# Mutating a nanobody against a MoaD/ThiS family protein

The target is a bacterial MoaD/ThiS family protein.

Target sequence: MKITVESLGLPTLSAVIGKRTEIALEAGTVADLVRHLTGRFGPKARQVLLDGDGNLDLTIQVMLNEEGFISRDELPRRLLKEGDHIRFMLLVGGG

Starting nanobody, numbered sequentially along the chain: QVQLQESGGGLVQAGGSLRLSCAASGRTFSDYDMGWFRQAPGKEREFVATISRSGYLKYYTDSVKGRFTISRDNAKNTVYLQMNSLKPDDTAVYYCAAEKALFADYDTAKDYDYWGQGTQVTVSS

All structures and binding outcomes here are computational predictions, and none has been measured.

## 1. A104G, D107R, T108S

If we introduce A104G, D107R and T108S into CDR3, what we see is tighter predicted binding. Without its methyl group, binder position 104 still brushes target R46 and G54 but no longer R35. The new R107 just reaches target G39, position 108 makes no lasting contact, and binder Y106 now rests against target R35. Glycine may let the loop settle differently, but no one mutation can take the credit. This variant becomes the parent, the design we mutate next.

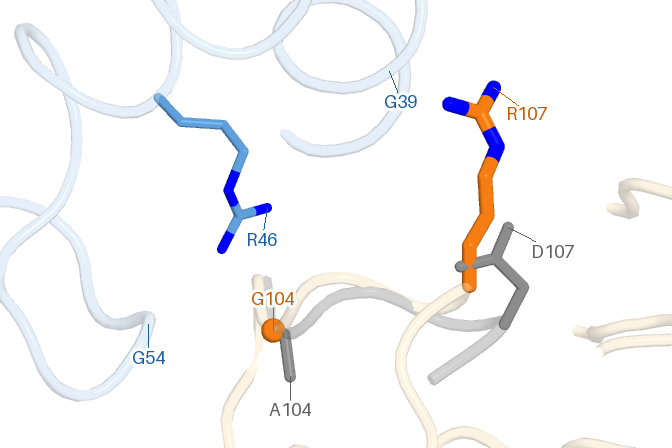
A104G and D107R near target G39, R46 and G54, with old side chains gray, new ones orange and target residues blue. Here and below, any dashes link polar atoms that lie close in one sampled model; the text follows the consensus of the predictions, so the two can differ.

## 2. L57F, Y106F

Our model estimates that L57F with Y106F greatly boosts binding. In CDR2, F57 lies against the same helical target residues as the leucine did, D32, R35 and H36, and its broad ring may cover them better. Binder F106 only grazes target R35 and G39.

Target R35 also gains contact with binder S52, a hydrogen bond from the binder's L102 backbone and a like-charged neighbor in binder R53. Binder D33 loses its packing against that arginine, and binder Y59 its hydrogen bond to target H36. Both mutations carry forward.

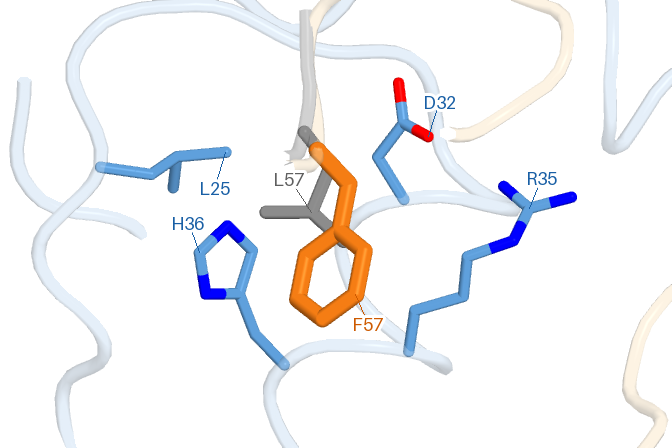
L57F beside target L25, D32, R35 and H36.

## 3. Y56R, F57V, D105N

Combining Y56R, F57V and D105N sharply weakens predicted binding. The parent's Y56 covers target loop residues A27 and G28, its F57 sits on the nearby helix, and its D105 meets target R46. The variant cannot be placed reliably, so we can only infer that losing two rings and a negative charge costs both packing and attraction. We keep the parent.

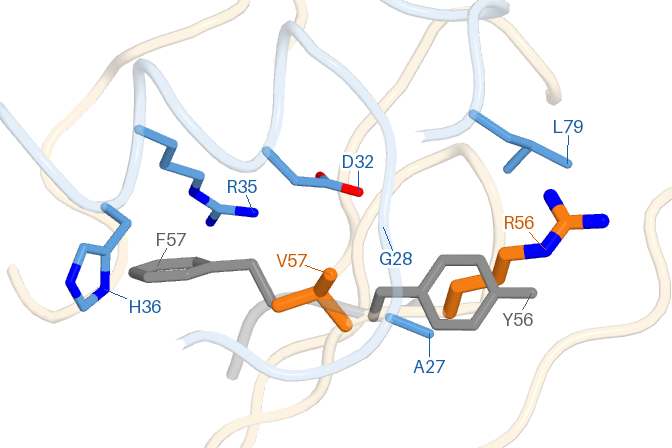
Y56R and F57V with target A27, G28, D32, R35, H36 and L79.

## 4. S54T, L102F, D111S

What the S54T, L102F, D111S variant does to modelled binding is reduce it greatly. In the parent, S54 hydrogen-bonds to target D32, L102 touches target P76, and D111 skims target R46. No dependable complex emerges for the variant. Extra bulk at binder positions 54 or 102 may crowd the fit, and the parent stays.

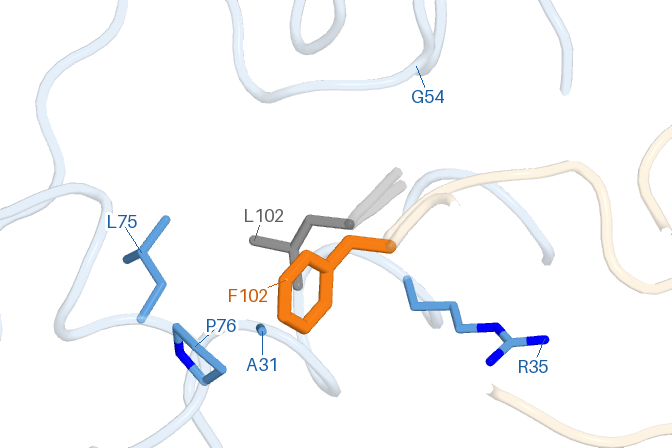
L102F among target A31, R35, G54, L75 and P76.

## 5. D33N, L102N

D33N with L102N is predicted to be highly detrimental to binding. In CDR1, D33 forms a salt bridge with target R35, whereas neutral N33 merely lies against it. Binder N102 keeps the backbone hydrogen bond to that arginine but trades target P76 for G54. A new salt bridge from binder E99 to target R35 apparently cannot offset the lost charge at 33, the lost nonpolar contact at 102, or both. Neither mutation is kept.

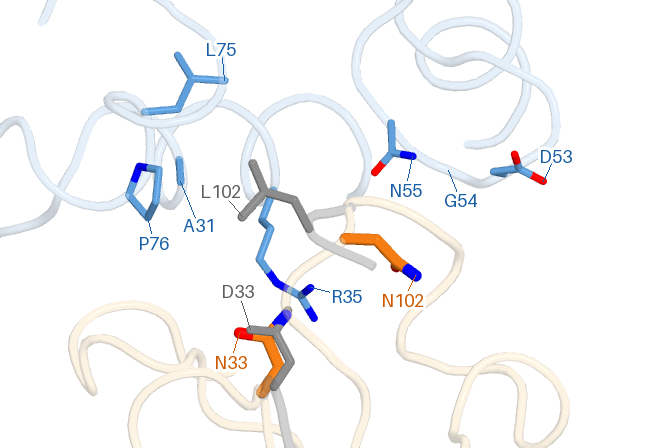
L102N and D33N with target residues including R35, G54 and P76.

## 6. S52I, Y56R

S52I and Y56R are expected to leave the nanobody binding much less tightly. The parent's S52 hydrogen-bonds to target D32 and nestles against target R35. Isoleucine is larger and has no hydroxyl, while Y56R removes the ring from target A27 and G28. Either could matter, but the variant's position is uncertain. The parent stands.

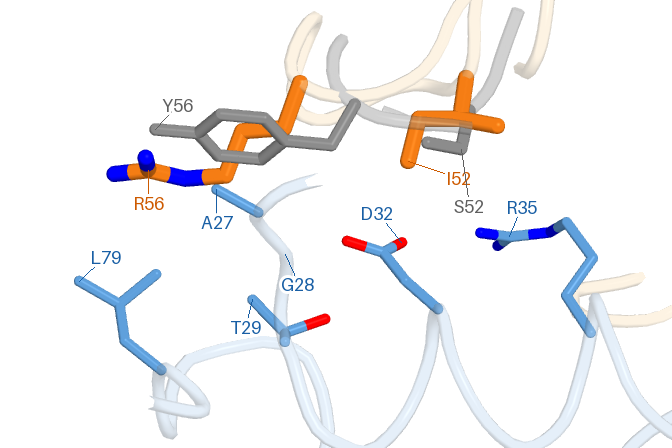
Y56R and S52I near target A27, G28, D32 and R35.

## 7. S52F, Y56H, D105Q

If we introduce S52F, Y56H and D105Q, we see far looser predicted binding. No trustworthy arrangement is found, so we reason from the parent. Phenylalanine cannot make serine's hydrogen bond to target D32, histidine offers target A27 and G28 a smaller ring, and glutamine removes the charge beside target R46. All three are dropped.

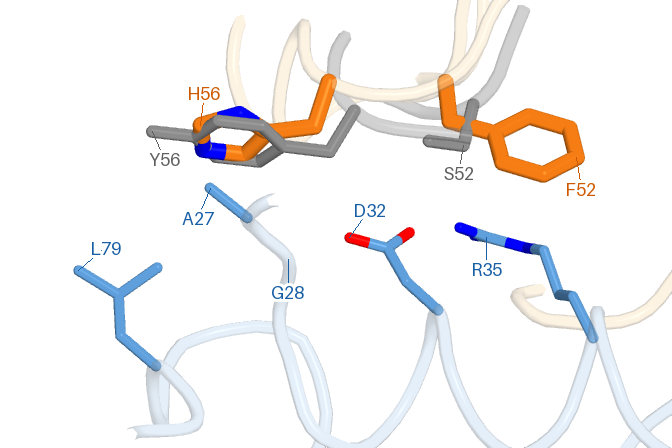
Y56H and S52F with target A27, G28, D32, R35 and L79.

## 8. R53Q, Y56R

Our model estimates that R53Q with Y56R greatly diminishes binding. Binder Q53 lightly contacts target R35 and P76 and removes a close pairing of positive charges, which would ordinarily help. Binder R56 still lies against target A27 and G28, so the contacts do not explain the loss. Perhaps a flexible, charged chain covers that loop less well than a flat ring. We retain the parent.

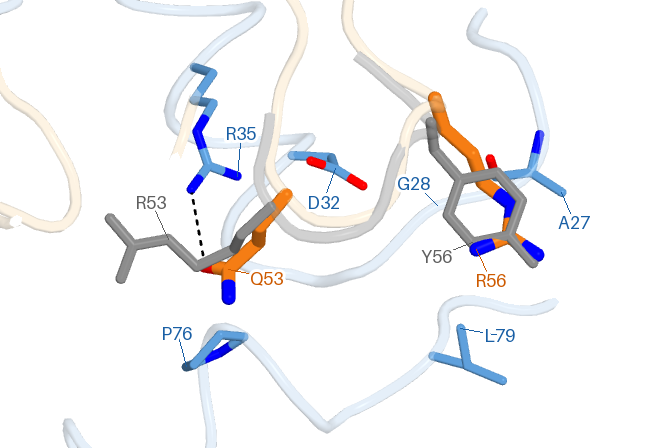
Y56R and R53Q near target A27, G28, R35 and P76.

## 9. K100E, F103L

Pairing K100E with F103L strengthens predicted binding. Binder position 100 has no stable target contact before or after. Binder L103 keeps phenylalanine's contacts with target A31, V34, R35 and L50, along with the backbone-to-backbone hydrogen bond to target G54. It gives up packing against target G54 and N55, and a backbone hydrogen bond to target R46.

The contacts alone do not explain the gain. Leucine may fit this largely nonpolar pocket more comfortably, or the charge reversal may help indirectly. This variant is the new parent.

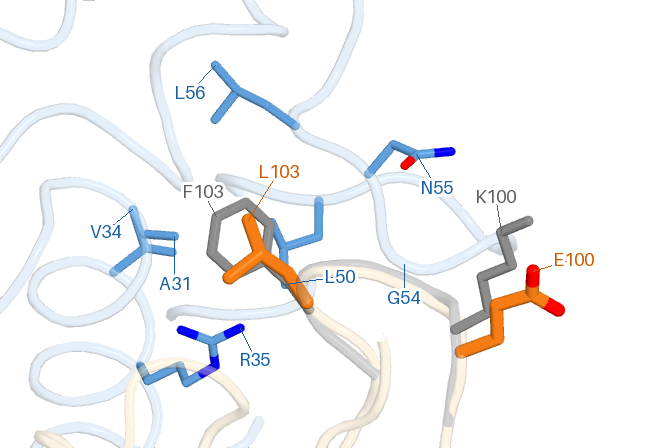
F103L and K100E with target residues including A31, V34, R35, L50 and G54.

## 10. Y56R, L103G

What the Y56R, L103G variant does to computed binding is cut it severely. The parent's Y56 contacts target A27, G28 and L79, and its L103 occupies the pocket by target V34 and L50. With no reliable structure for the variant, we infer that glycine leaves the pocket empty while arginine poorly replaces the ring. The parent is unchanged.

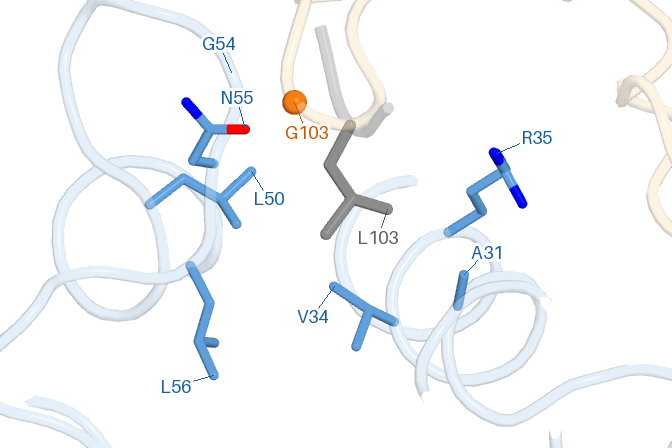
L103G, laid onto the parent's pose, near target A31, V34, R35 and L50.

## 11. D33N, L103D, D105Y

Together, D33N, L103D and D105Y are predicted to be very harmful to binding. They remove the acids facing target R35 and R46 and put one where leucine met nonpolar target residues. Burying a carboxylate is generally costly because it must shed water. That is a plausible reason here, although the variant has no well-defined placement. We discard it.

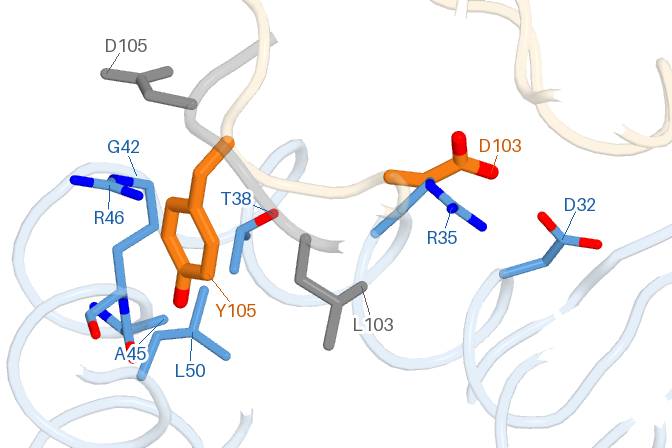
L103D and D105Y, laid onto the parent's pose, near target R35, T38, R46 and L50.

## 12. S54K, F57Q

S54K and F57Q are expected to leave the nanobody holding the target far less tightly. Lysine might seem a good partner for target D32, but it is much longer than the serine that hydrogen-bonds there. Glutamine lacks the aromatic face that covered target D32, R35 and H36. The new contacts cannot be determined, and the parent stays.

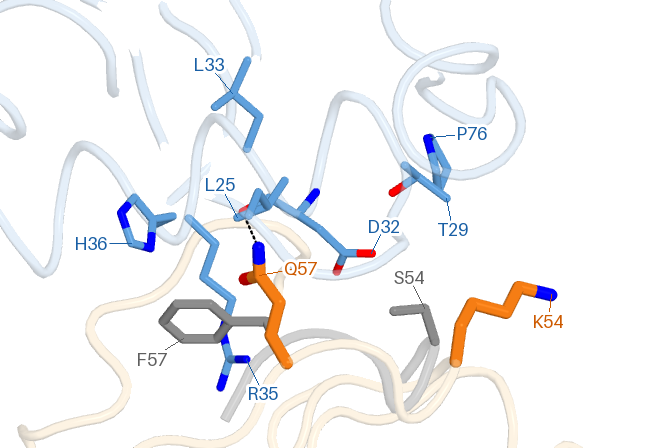
F57Q and S54K near target T29, D32, R35 and H36.

## 13. F57E, L103N, R107L

If we introduce F57E, L103N and R107L, predicted binding becomes much looser. The complex is too uncertain to read. Judging from the parent, E57 would face the like charge of target D32, and N103 would bring a polar amide into the pocket. Binder L107 could not make arginine's hydrogen bond to the target T38 backbone. None carries forward.

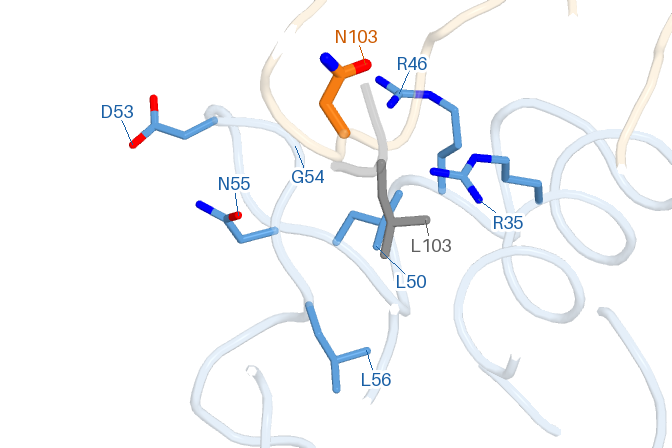
L103N, laid onto the parent's pose, near target R35, R46, L50 and G54.

## 14. S52Y, L103Q

Our model estimates that S52Y with L103Q sharply diminishes binding. Tyrosine is probably too large for serine's place beside target D32 and R35. Glutamine is close to leucine in size, but its polar tip seems ill suited to target A31, V34 and L50. No convincing binding geometry is found, and we keep the parent.

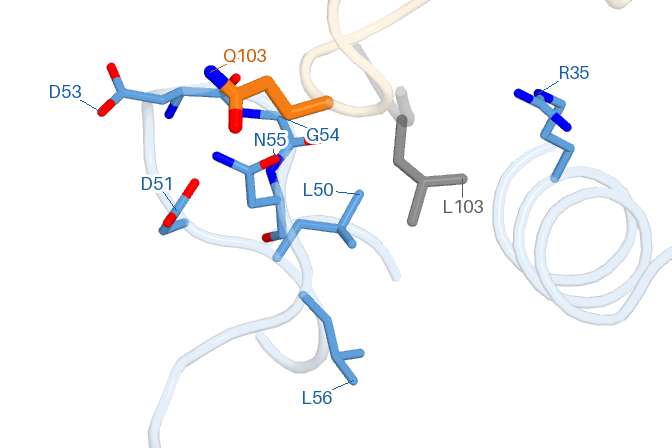
L103Q, laid onto the parent's pose, near target R35, L50, G54 and L56.

## 15. L102K, G104L

L102K with G104L greatly weakens predicted binding. The parent's L102 contacts target A31 and P76 and hydrogen-bonds through its backbone to target R35, whereas K102 only brushes target G54 and N55. Binder L104 goes well beyond glycine's light contacts, meeting target A31, V34, L50 and L56 and bonding to the target G54 backbone. Binder L103 meanwhile loses target A31.

The loop appears to slip by one residue, which suggests that filling the pocket is not enough if neighboring contacts are lost. The parent stands.

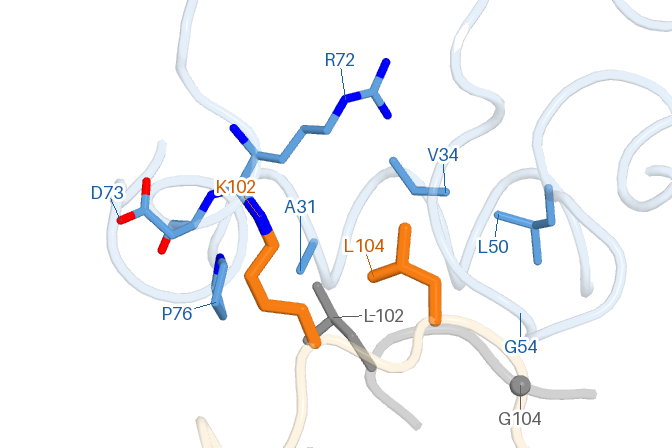
L102K and G104L near target A31, V34, L50, G54 and P76.

## 16. D33G, Y56E

What the D33G, Y56E variant does to modelled binding is lower it steeply. Glycine cannot form the salt bridge to target R35, and glutamate offers a charge where tyrosine covered target A27, G28 and L79. Both are plausible causes, though the variant cannot be positioned with confidence. Neither is kept.

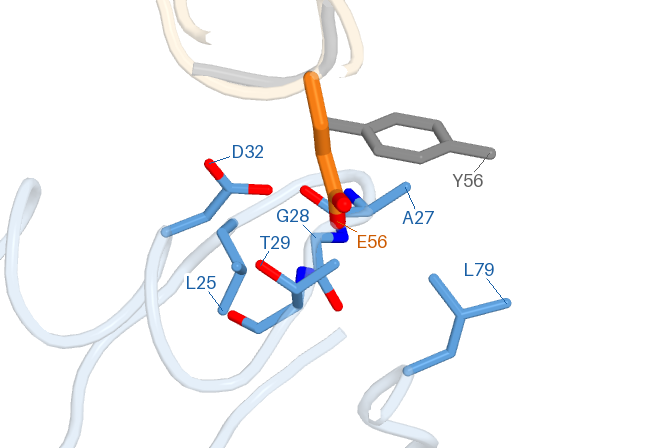
Y56E, laid onto the parent's pose, near target A27, G28, D32 and L79.

## 17. R53Q, S54H, F57E

The combination of R53Q, S54H and F57E is predicted to be strongly detrimental to binding. Binder Q53 would ease repulsion from target R35, but H54 would add bulk beside target D32, and E57 would replace a ring with a charge that repels that aspartate. Without a credible complex, these remain inferences. We retain the parent.

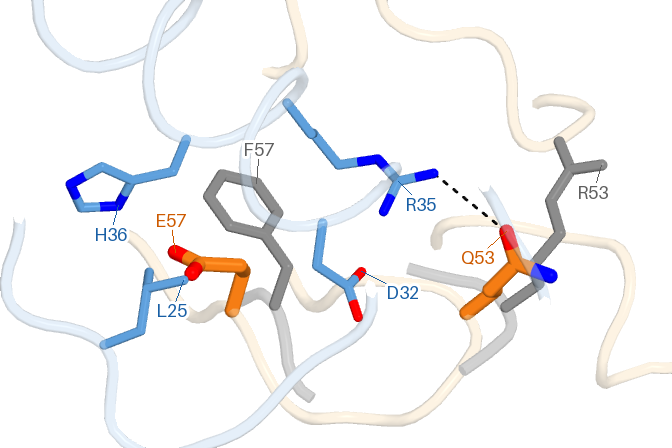
F57E and R53Q with target L25, D32, R35 and H36.

## What this target wants from a binder

The best design is variant 9, which carries L57F, K100E, F103L, A104G, Y106F, D107R and T108S. It is predicted to bind far better than the starting nanobody.

Final sequence: QVQLQESGGGLVQAGGSLRLSCAASGRTFSDYDMGWFRQAPGKEREFVATISRSGYFKYYTDSVKGRFTISRDNAKNTVYLQMNSLKPDDTAVYYCAAEEALLGDFRSAKDYDYWGQGTQVTVSS

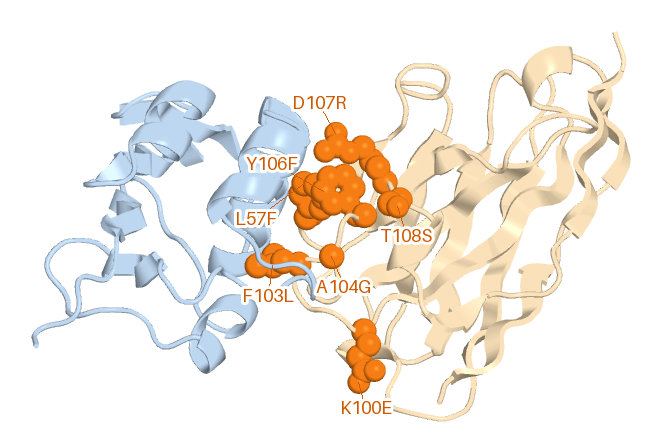
The final complex, with the target pale blue, the binder pale orange and side chains that differ from the start as orange spheres.

Every variant combines mutations, so preferences at single positions are inferred. The predictions favor a binder that surrounds target R35, with an acid at binder position 33, a backbone hydrogen bond from 102, and packing from 52, 57, 103 and 106.

In CDR2, they favor small hydroxyl side chains at 52 and 54 to bond with target D32, tyrosine at 56 over target A27, G28 and L79, and phenylalanine at 57 against the helix. In CDR3, they favor leucine at 102 by target P76 and at 103 in the nonpolar pocket, with its backbone bonded to target G54. Glycine at 104, aspartate at 105 beside target R46 and arginine at 107 reaching target T38 complete the fit.

The predictions disfavor variants that add bulk at binder positions 52, 54 or 104, remove the acid at 33 or 105, put charged or more polar side chains at 56, 57, 102 or 103, or strip away the side chain that fills the pocket.